# Shaping a Minibinder Against Ribonuclease VapC

The starting design was a helical minibinder of 86 residues that lay with its second and third helices against a largely helical surface of ribonuclease VapC from Cyanobacteriota. Every structure and binding outcome described here was computed, and none was measured.

Target sequence: MYLLDTNVCIALMKGDRRAALQFNRVFPQCYTTSIVVAELYKGVFGSQQIQRNLQALEELTTYLTVESFDLTAAEEFGRIQAELKQLGRPTGEIDALIAAVARSRSAILVTNNTRHFENIAHLQLEDWLKL

Starting binder sequence: SLDKKKMQEILDDMKDSVAELSPFVKFLHKQIVKELNSKEPSIEKLTTLTEHMLDNVIILEDEDKEVPFEKVKELAKKAIKVLEEQ

Predicted complex (target, then binder):
Amino acid sequence: MYLLDTNVCIALMKGDRRAALQFNRVFPQCYTTSIVVAELYKGVFGSQQIQRNLQALEELTTYLTVESFDLTAAEEFGRIQAELKQLGRPTGEIDALIAAVARSRSAILVTNNTRHFENIAHLQLEDWLKL
Amino acid sequence: SLDKKKMQEILDDMKDSVAELSPFVKFLHKQIVKELNSKEPSIEKLTTLTEHMLDNVIILEDEDKEVPFEKVKELAKKAIKVLEEQ
Repeated sequence: MYLLDTNVCIALMKGDRRAALQFNRVFPQCYTTSIVVAELYKGVFGSQQIQRNLQALEELTTYLTVESFDLTAAEEFGRIQAELKQLGRPTGEIDALIAAVARSRSAILVTNNTRHFENIAHLQLEDWLKL
Repeated sequence: SLDKKKMQEILDDMKDSVAELSPFVKFLHKQIVKELNSKEPSIEKLTTLTEHMLDNVIILEDEDKEVPFEKVKELAKKAIKVLEEQ
């Protein structure tokens, strides 16, 4: 199971070759989360091409299963934040929410910002934009 | 107006070849067929999906695979041309 973060989803929507290649490798095991989709909608409605970007987002959600932020992920979020506090290595709250969904499902988190997540134990990472 | 019969013929002609390329290209082909057979097919949506399928075929070709990419590429370009003539 591969859980895609916001930047990777944007890269797919823009036709980035690196992201598209890896997506073809692992489809249909590609997922995202409602937290990421919320960020994508924020970007769409803040853009100068709302209708074009809505259409791209709508298409993306036909390719990906959108995982909910459920109670299991909520517990995992609390554990992650406590672990990071003990290390003195805080991360952004949105990143921690996404990591919580990925870790709660034993998914590989796909991100080009691996440094944002590297201090989270038991979380596998892949960077599709590095190649 | 959409030439549904011509589009259907093109999509049928590529069906076996897309199944050999990748699960995602096969999925995109299925989505194009689904839209074509919907109650009110959108030329814009059909064009976007078909262009997306072609782009992925081209990306997979760059992986130096021994799969017949040329047939799918030509049929996808033919489908785009049919959609553009609407």

On binder helix 2, Phe24 nestled among target Phe23, Asn24, Phe27 and Tyr63, with binder Pro23, Phe27 and Leu28 covering more of this aromatic patch. Binder Ser22 and Asn56 hydrogen-bonded to target Asn24, while binder Leu60 rested against it. Helix 3 also supplied His52, which hydrogen-bonded to target Glu59 and Tyr63. Farther along, binder Ile59, Asp62 and Glu63 met the patch formed by target Arg17 and Leu21.

Each mutant was made from the best design so far, called the working design.

## 1. Binder positions 24, 27 and 56

Carrying phenylalanine 24 to methionine, phenylalanine 27 to serine and asparagine 56 to serine, the predicted complex appeared far less stable than that of the starting design, which was kept. The mutant could not be placed reliably on the target. It lacked both rings that had faced the aromatic patch and the amide that had bonded to target Asn24, and any of these losses could have contributed.

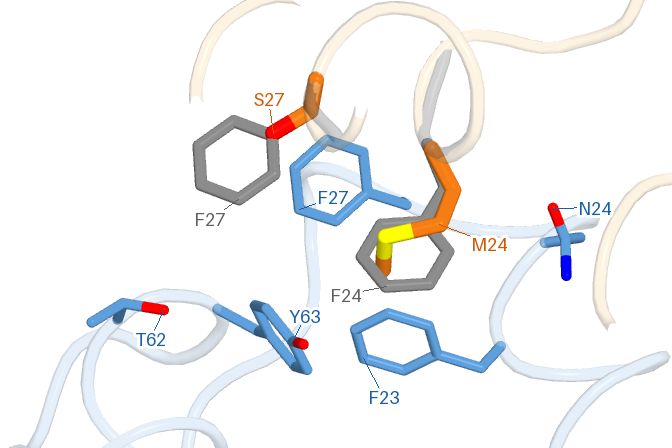
Phenylalanine 24 to methionine and phenylalanine 27 to serine, overlaid on the earlier pose, with old side chains gray, new ones orange and target Phe23, Asn24, Phe27, Thr62 and Tyr63 blue. Only one of the repeated predictions is pictured each time, with dashes for its possible hydrogen bonds; the text goes by what most predictions agree on, which may be fewer bonds.

## 2. Binder positions 23 and 55

Versus the working design, the mutant with proline 23 to glutamate and aspartate 55 to phenylalanine was predicted to be the stronger binder. Glu23 lay against target Phe27, as proline had. On helix 3, Asp55 had lacked a steady partner, whereas Phe55 covered target Gly15, Arg17 and Ala20. Glycine and alanine leave room for a ring, so this added packing plausibly explained the gain, although it was not tested alone. Both mutations were carried forward.

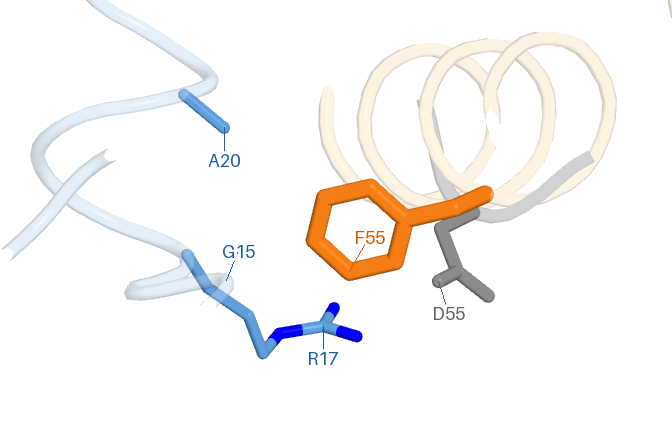
Aspartate 55 to phenylalanine, beside target Gly15, Arg17 and Ala20.

## 3. Binder positions 23 and 60

Following glutamate 23 to proline and leucine 60 to glutamate, the complex showed greatly impaired predicted binding, and the mutant was dropped. No dependable binding arrangement emerged. Since Pro23 had been compatible with the starting interface, suspicion fell on position 60, where a carboxylate, which is costly to bury, replaced a nonpolar side chain that had rested on target Asn24.

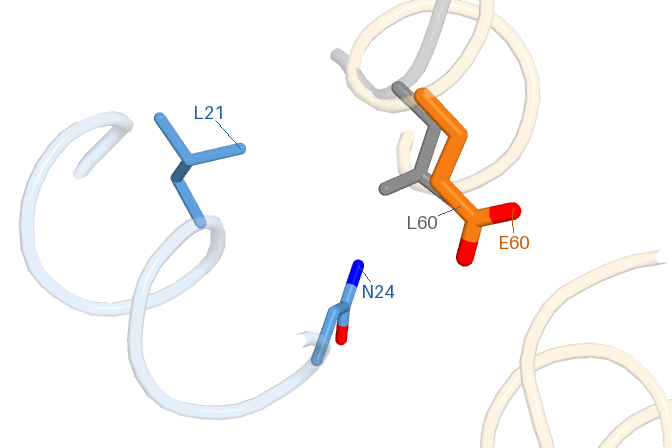
Leucine 60 to glutamate, with target Leu21 and Asn24.

## 4. Binder positions 22 and 62

Modeling suggested that serine 22 to glutamate with aspartate 62 to tryptophan greatly loosened binding, so neither was kept. Both positions lay in loops, where Ser22 had hydrogen-bonded to target Asn24 and Asp62 had formed a salt bridge with target Arg17. The mutant's placement was uncertain, but glutamate may have been too long for the first interaction, and tryptophan lacked the charge for the second.

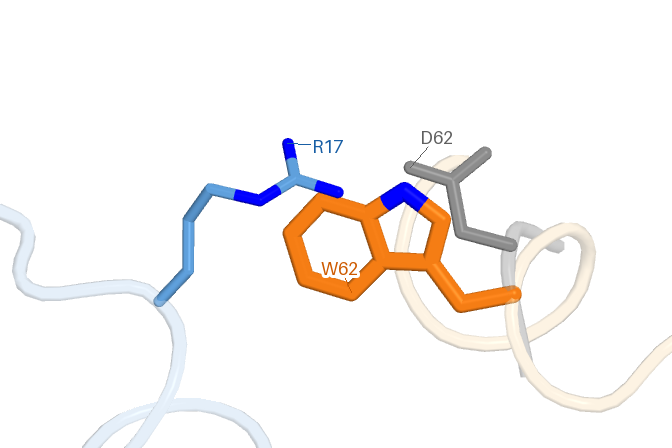
Aspartate 62 to tryptophan, overlaid on the earlier pose beside target Arg17.

## 5. Binder positions 27 and 48

If given phenylalanine 27 to lysine and threonine 48 to serine, the binder was expected to bind far less strongly, and the working design stood. The mutant found no clear seat on the target. Thr48 on helix 3 had only grazed target Glu59, whereas binder Phe27 had pressed against target Phe27 and Tyr63. Exchanging that ring for a flexible, charged chain seemed the likelier cause.

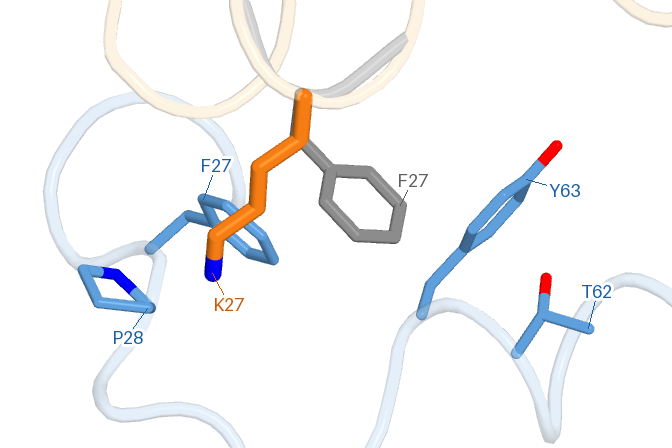
Phenylalanine 27 to lysine, overlaid on the earlier pose near target Phe27, Pro28, Thr62 and Tyr63.

## 6. Binder positions 27 and 67

When phenylalanine 27 to threonine and valine 67 to lysine were put into the binder, predicted affinity fell sharply. The mutant had no well-defined pose and was discarded. Threonine was probably too small and polar to replace the ring against target Phe27 and Tyr63. Val67 on helix 4 had made no lasting target contact, though lysine there might have disturbed the binder's fold.

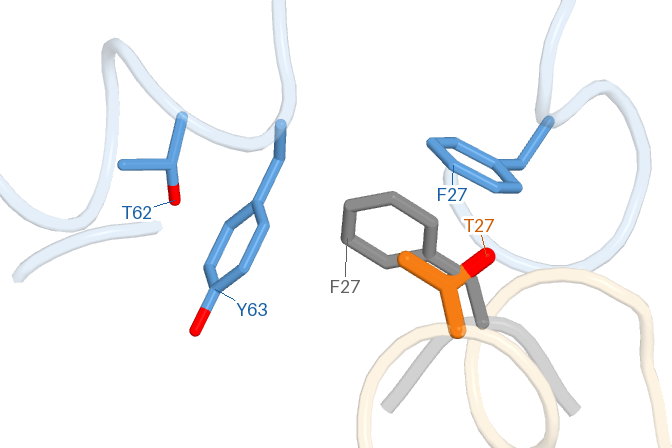
Phenylalanine 27 to threonine, with target Phe27, Thr62 and Tyr63.

## 7. Binder positions 28, 52 and 60

Carrying leucine 28 to methionine, histidine 52 to leucine and leucine 60 to threonine, the modeled complex appeared far less stable than the working design's. Its geometry was unresolved, and nothing was retained. Leu28 and His52 had both touched target Tyr63, with His52 hydrogen-bonding to it and to target Glu59. As in mutant 3, the leucine against target Asn24 had become more polar, a possible shared cause that these mutants did not isolate.

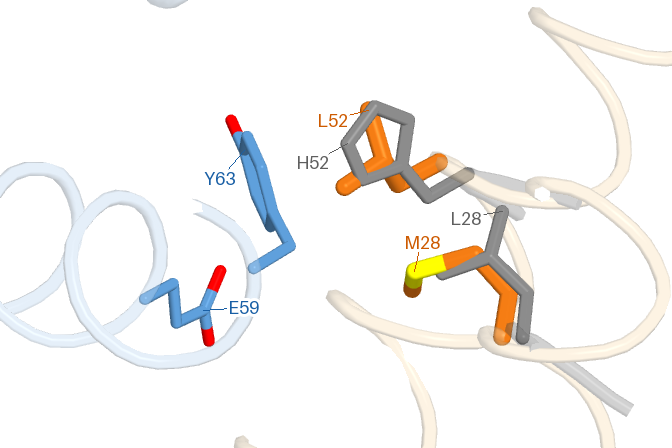
Histidine 52 to leucine and leucine 28 to methionine, with target Glu59 and Tyr63.

## 8. Binder positions 27 and 48

Versus the working design, the mutant with phenylalanine 27 to threonine and threonine 48 to glutamine was predicted to be much the weaker binder. It could not be positioned with confidence and was set aside. Thr48 had only brushed target Glu59. Every replacement of binder Phe27 had now fared badly despite different companion mutations, suggesting that its fit against target Phe27 and Tyr63 mattered.

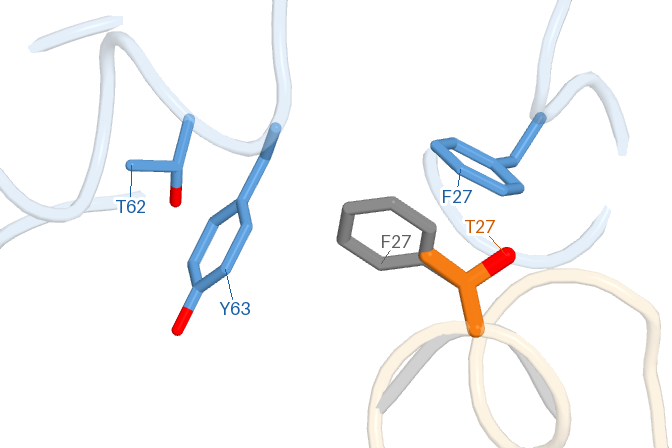
Phenylalanine 27 to threonine, overlaid on the earlier pose near target Phe27, Thr62 and Tyr63.

## 9. Binder positions 23 and 24

Following glutamate 23 to leucine and phenylalanine 24 to histidine, computed binding was severely impaired, and neither mutation was adopted. No reliable pose remained. Position 23 had already accepted quite different residues against target Phe27, making position 24 the stronger suspect. Histidine is aromatic, but smaller and more polar than phenylalanine, and probably suited target Phe23, Phe27 and Tyr63 less well.

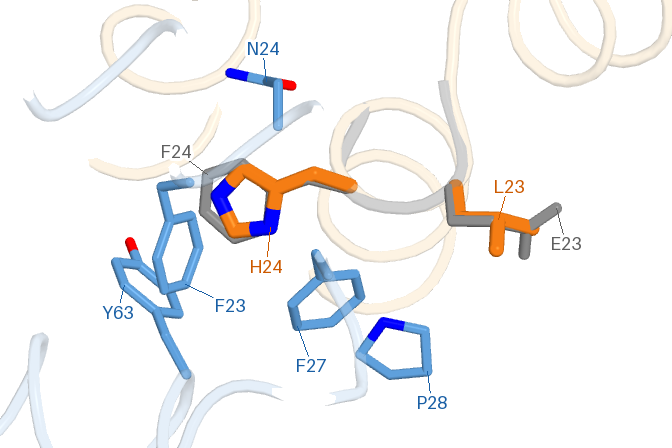
Phenylalanine 24 to histidine and glutamate 23 to leucine, overlaid on the earlier pose near target Phe23, Asn24, Phe27 and Tyr63.

## 10. Binder positions 31 and 59

The modeled complex suggested that glutamine 31 to arginine with isoleucine 59 to valine tightened binding. Gln31 on helix 2 had had no regular partner, but the longer, positive Arg31 formed a salt bridge with target Glu59 and lay against target Thr62, hydrogen-bonding to it. In the working design Ile59 had touched target Arg17 and Ala20, and the smaller Val59 also met Leu21. Either mutation could have helped, and both entered the working design.

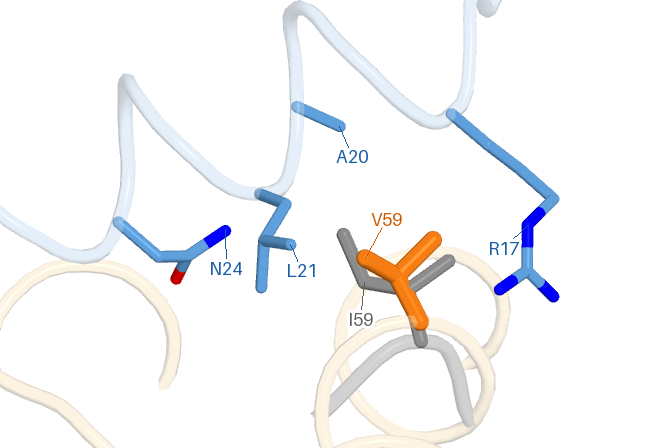
Isoleucine 59 to valine, with target Arg17, Ala20, Leu21 and Asn24.

## 11. Binder positions 24 and 44

If altered by phenylalanine 24 to glutamate and glutamate 44 to lysine, the binder was expected to bind less strongly, so the pair was rejected. The binder adopted a different pose, with Glu24 against target Asn7 instead of the aromatic patch, perhaps because a charge was unfavorable among those rings. On helix 3, Glu44 had lightly touched target Gln55, while Lys44 found no steady partner.

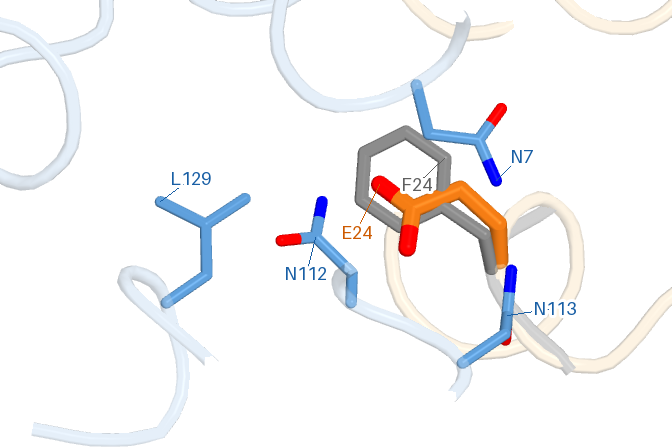
Phenylalanine 24 to glutamate, with the old binder overlaid on the new pose near target Asn7, Asn112, Asn113 and Leu129.

## 12. Binder positions 56 and 63

When asparagine 56 to threonine and glutamate 63 to methionine were introduced, predicted affinity fell steeply, and the working design was unchanged. The mutant lacked a trustworthy pose. Asn56 had hydrogen-bonded to target Asn24, which the shorter, branched threonine may have been unable to reach. Replacing Glu63, the loop residue resting on target Leu21, could also have played a part.

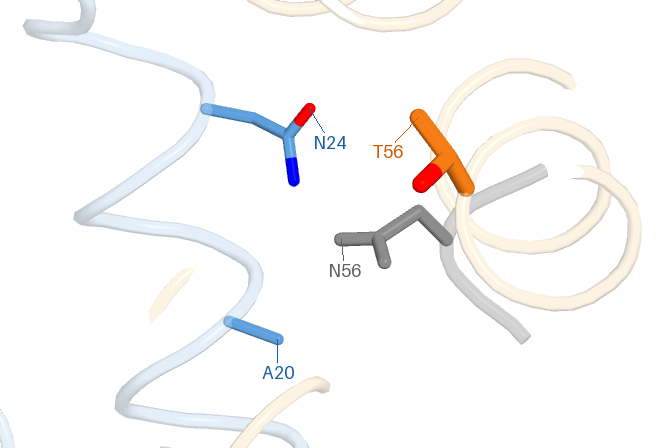
Asparagine 56 to threonine, overlaid on the earlier pose near target Ala20 and Asn24.

## 13. Binder positions 48, 49 and 69

Carrying threonine 48 to serine, leucine 49 to arginine and phenylalanine 69 to alanine, the predicted complex appeared more stable than the working design's. On helix 3, Leu49 had scarcely reached target Glu59, whereas Arg49 formed a salt bridge with it. Positions 48 and 69, the latter on helix 4, made no steady target contact before or after. The new charge pair was thus the most plausible explanation, though not an isolated one. All three mutations were carried forward.

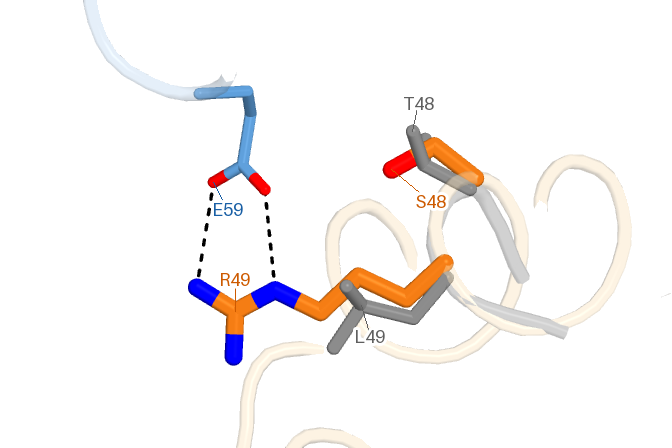
Leucine 49 to arginine and threonine 48 to serine, with target Glu59.

## 14. Binder positions 15 and 44

Versus the working design, the mutant with lysine 15 to glutamate and glutamate 44 to glutamine was predicted to be a far weaker binder. It had no settled placement and was dropped. Lys15 on helix 1 had made no consistent target contact, and Glu44 had merely skimmed target Gln55, so the contacts did not explain a loss this large.

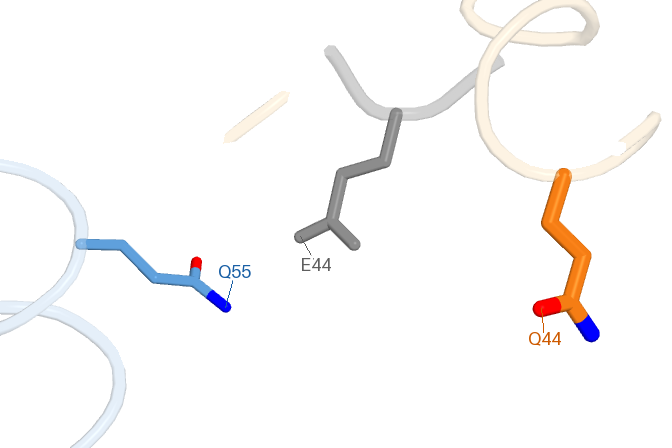
Glutamate 44 to glutamine, overlaid on the earlier pose beside target Gln55.

## 15. Binder positions 72 and 80

Following valine 72 to alanine and isoleucine 80 to valine, the complex showed essentially unchanged predicted binding. Both mutations trimmed nonpolar side chains on helix 4, and neither position engaged the target steadily before or after, which probably accounted for the neutral result. They were not carried forward.

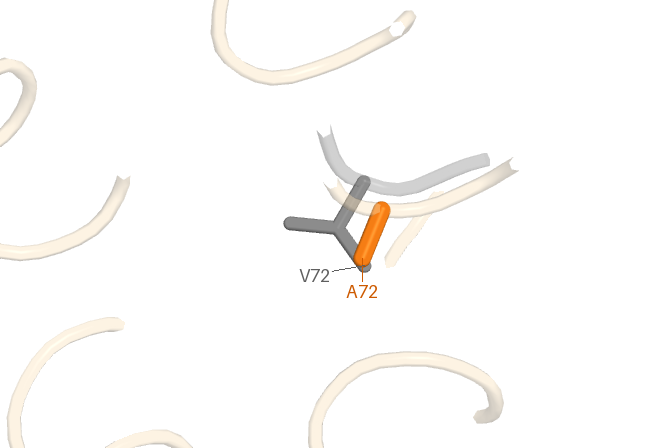
Valine 72 to alanine, with no target residue near enough to be drawn.

## 16. Binder positions 24 and 62

The modeled complex suggested that phenylalanine 24 to leucine with aspartate 62 to tyrosine greatly loosened binding, and neither was kept. Leu24 still met target Phe23, Asn24 and Phe27 but no longer reached Tyr63, implying that a smaller nonpolar side chain could not span the patch. The uncharged Tyr62 made only glancing contact with target Arg17, in place of a salt bridge. The costs of these losses could not be separated.

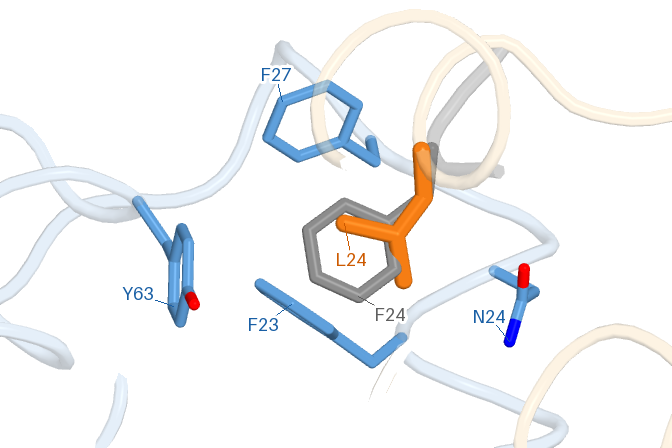
Phenylalanine 24 to leucine, with target Phe23, Asn24, Phe27 and Tyr63.

## 17. Binder positions 9, 15 and 44

If given glutamate 9 to lysine, lysine 15 to glutamate and glutamate 44 to glutamine, the binder was expected to bind much less strongly. No credible pose emerged, and the working design stood. Like Lys15, Glu9 lay on helix 1 without a steady target partner, and reversing its charge failed to rescue the mutations of mutant 14. The marginal contact of Glu44 with target Gln55 again offered little explanation.

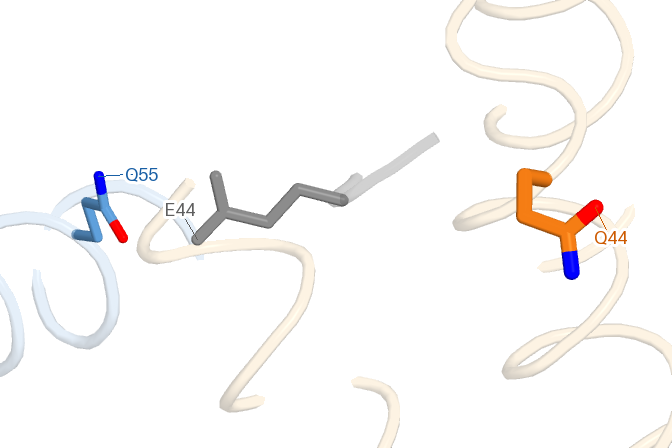
Glutamate 44 to glutamine, superimposed on the earlier pose near target Gln55.

## 18. Binder positions 23 and 52

When glutamate 23 to phenylalanine and histidine 52 to phenylalanine were put into the binder, predicted affinity roughly held, and the working design was retained. Like their predecessors, binder Phe23 lay against target Phe27 and binder Phe52 against target Tyr63. Binder Leu28 also regained contact with that tyrosine. His52 was by now making no hydrogen bonds to the target, which may be why a nonpolar ring could substitute.

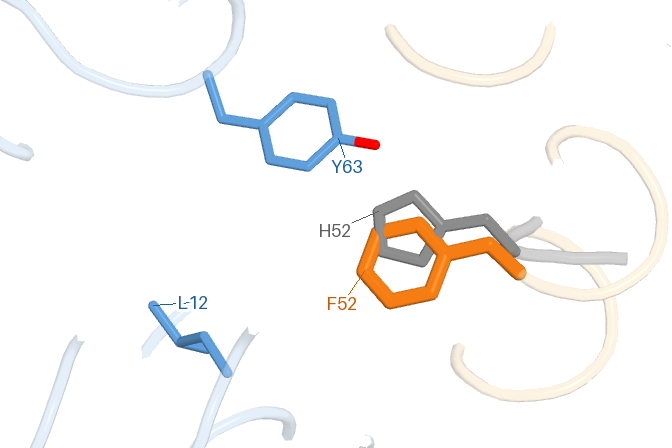
Histidine 52 to phenylalanine, with target Leu12 and Tyr63.

## 19. Binder positions 24 and 49

Carrying phenylalanine 24 to leucine and arginine 49 to tyrosine, the modeled complex appeared far less stable than the working design's. The mutant could not be located reliably on the target and was discarded. Leu24 had already fallen short of target Tyr63 in mutant 16, and tyrosine could not reproduce the salt bridge from Arg49 to target Glu59, so both mutations may have contributed.

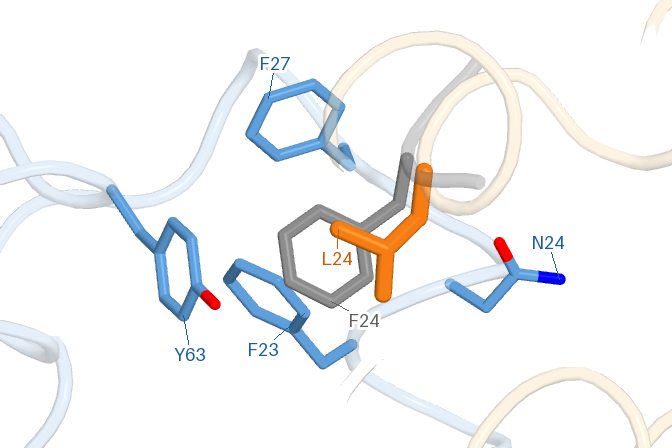
Phenylalanine 24 to leucine, shown with target Phe23, Asn24, Phe27 and Tyr63.

## The final design

The best design overall was mutant 13, which had a confidently modeled interface and was predicted to bind far better than the starting design. It carried Glu23 and Phe55 from mutant 2, Arg31 and Val59 from mutant 10, and its own Ser48, Arg49 and Ala69.

Final binder sequence: SLDKKKMQEILDDMKDSVAELSEFVKFLHKRIVKELNSKEPSIEKLTSRTEHMLFNVIVLEDEDKEVPAEKVKELAKKAIKVLEEQ

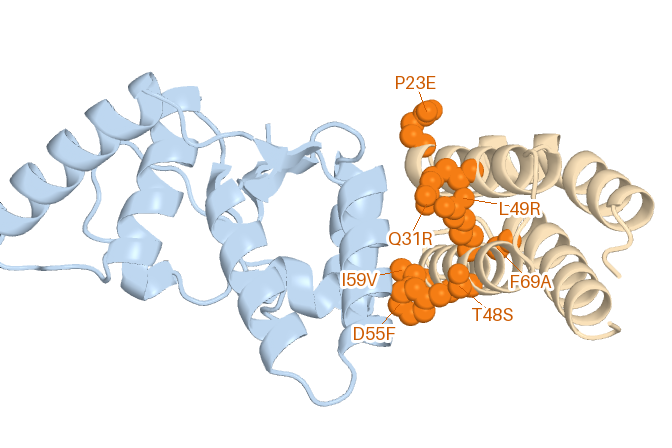
The whole final complex, with the target pale blue, the binder pale orange and side chains that differ from the start as orange spheres.

## What the target wants from a binder

The predictions favored large, nonpolar rings at binder positions 24 and 27, set against the target's aromatic patch of Phe23, Phe27 and Tyr63. The neighboring binder positions were more permissive: 23 accommodated proline, glutamate or phenylalanine, and 52 accommodated histidine or phenylalanine.

Around this core, the favored designs enclosed target Asn24 with the short hydrogen-bonding side chains of binder Ser22 and Asn56 and the nonpolar Leu60. Predicted gains accompanied hydrophobic cover from binder Phe55 and Val59 over target Gly15, Arg17, Ala20 and Leu21. Complementary charges completed the interface, with binder Arg31 and Arg49 facing target Glu59, and binder Asp62 facing target Arg17.

Because mutations always came in groups, individual roles remained inferences. Within that limit, the predictions argued against smaller, polar or charged residues at binder positions 24 and 27, polar residues at 60, shortening Asn56, and removing the charges at 49 and 62. They also disfavored combining Glu15 with Gln44 in the binder, for reasons the contacts did not reveal.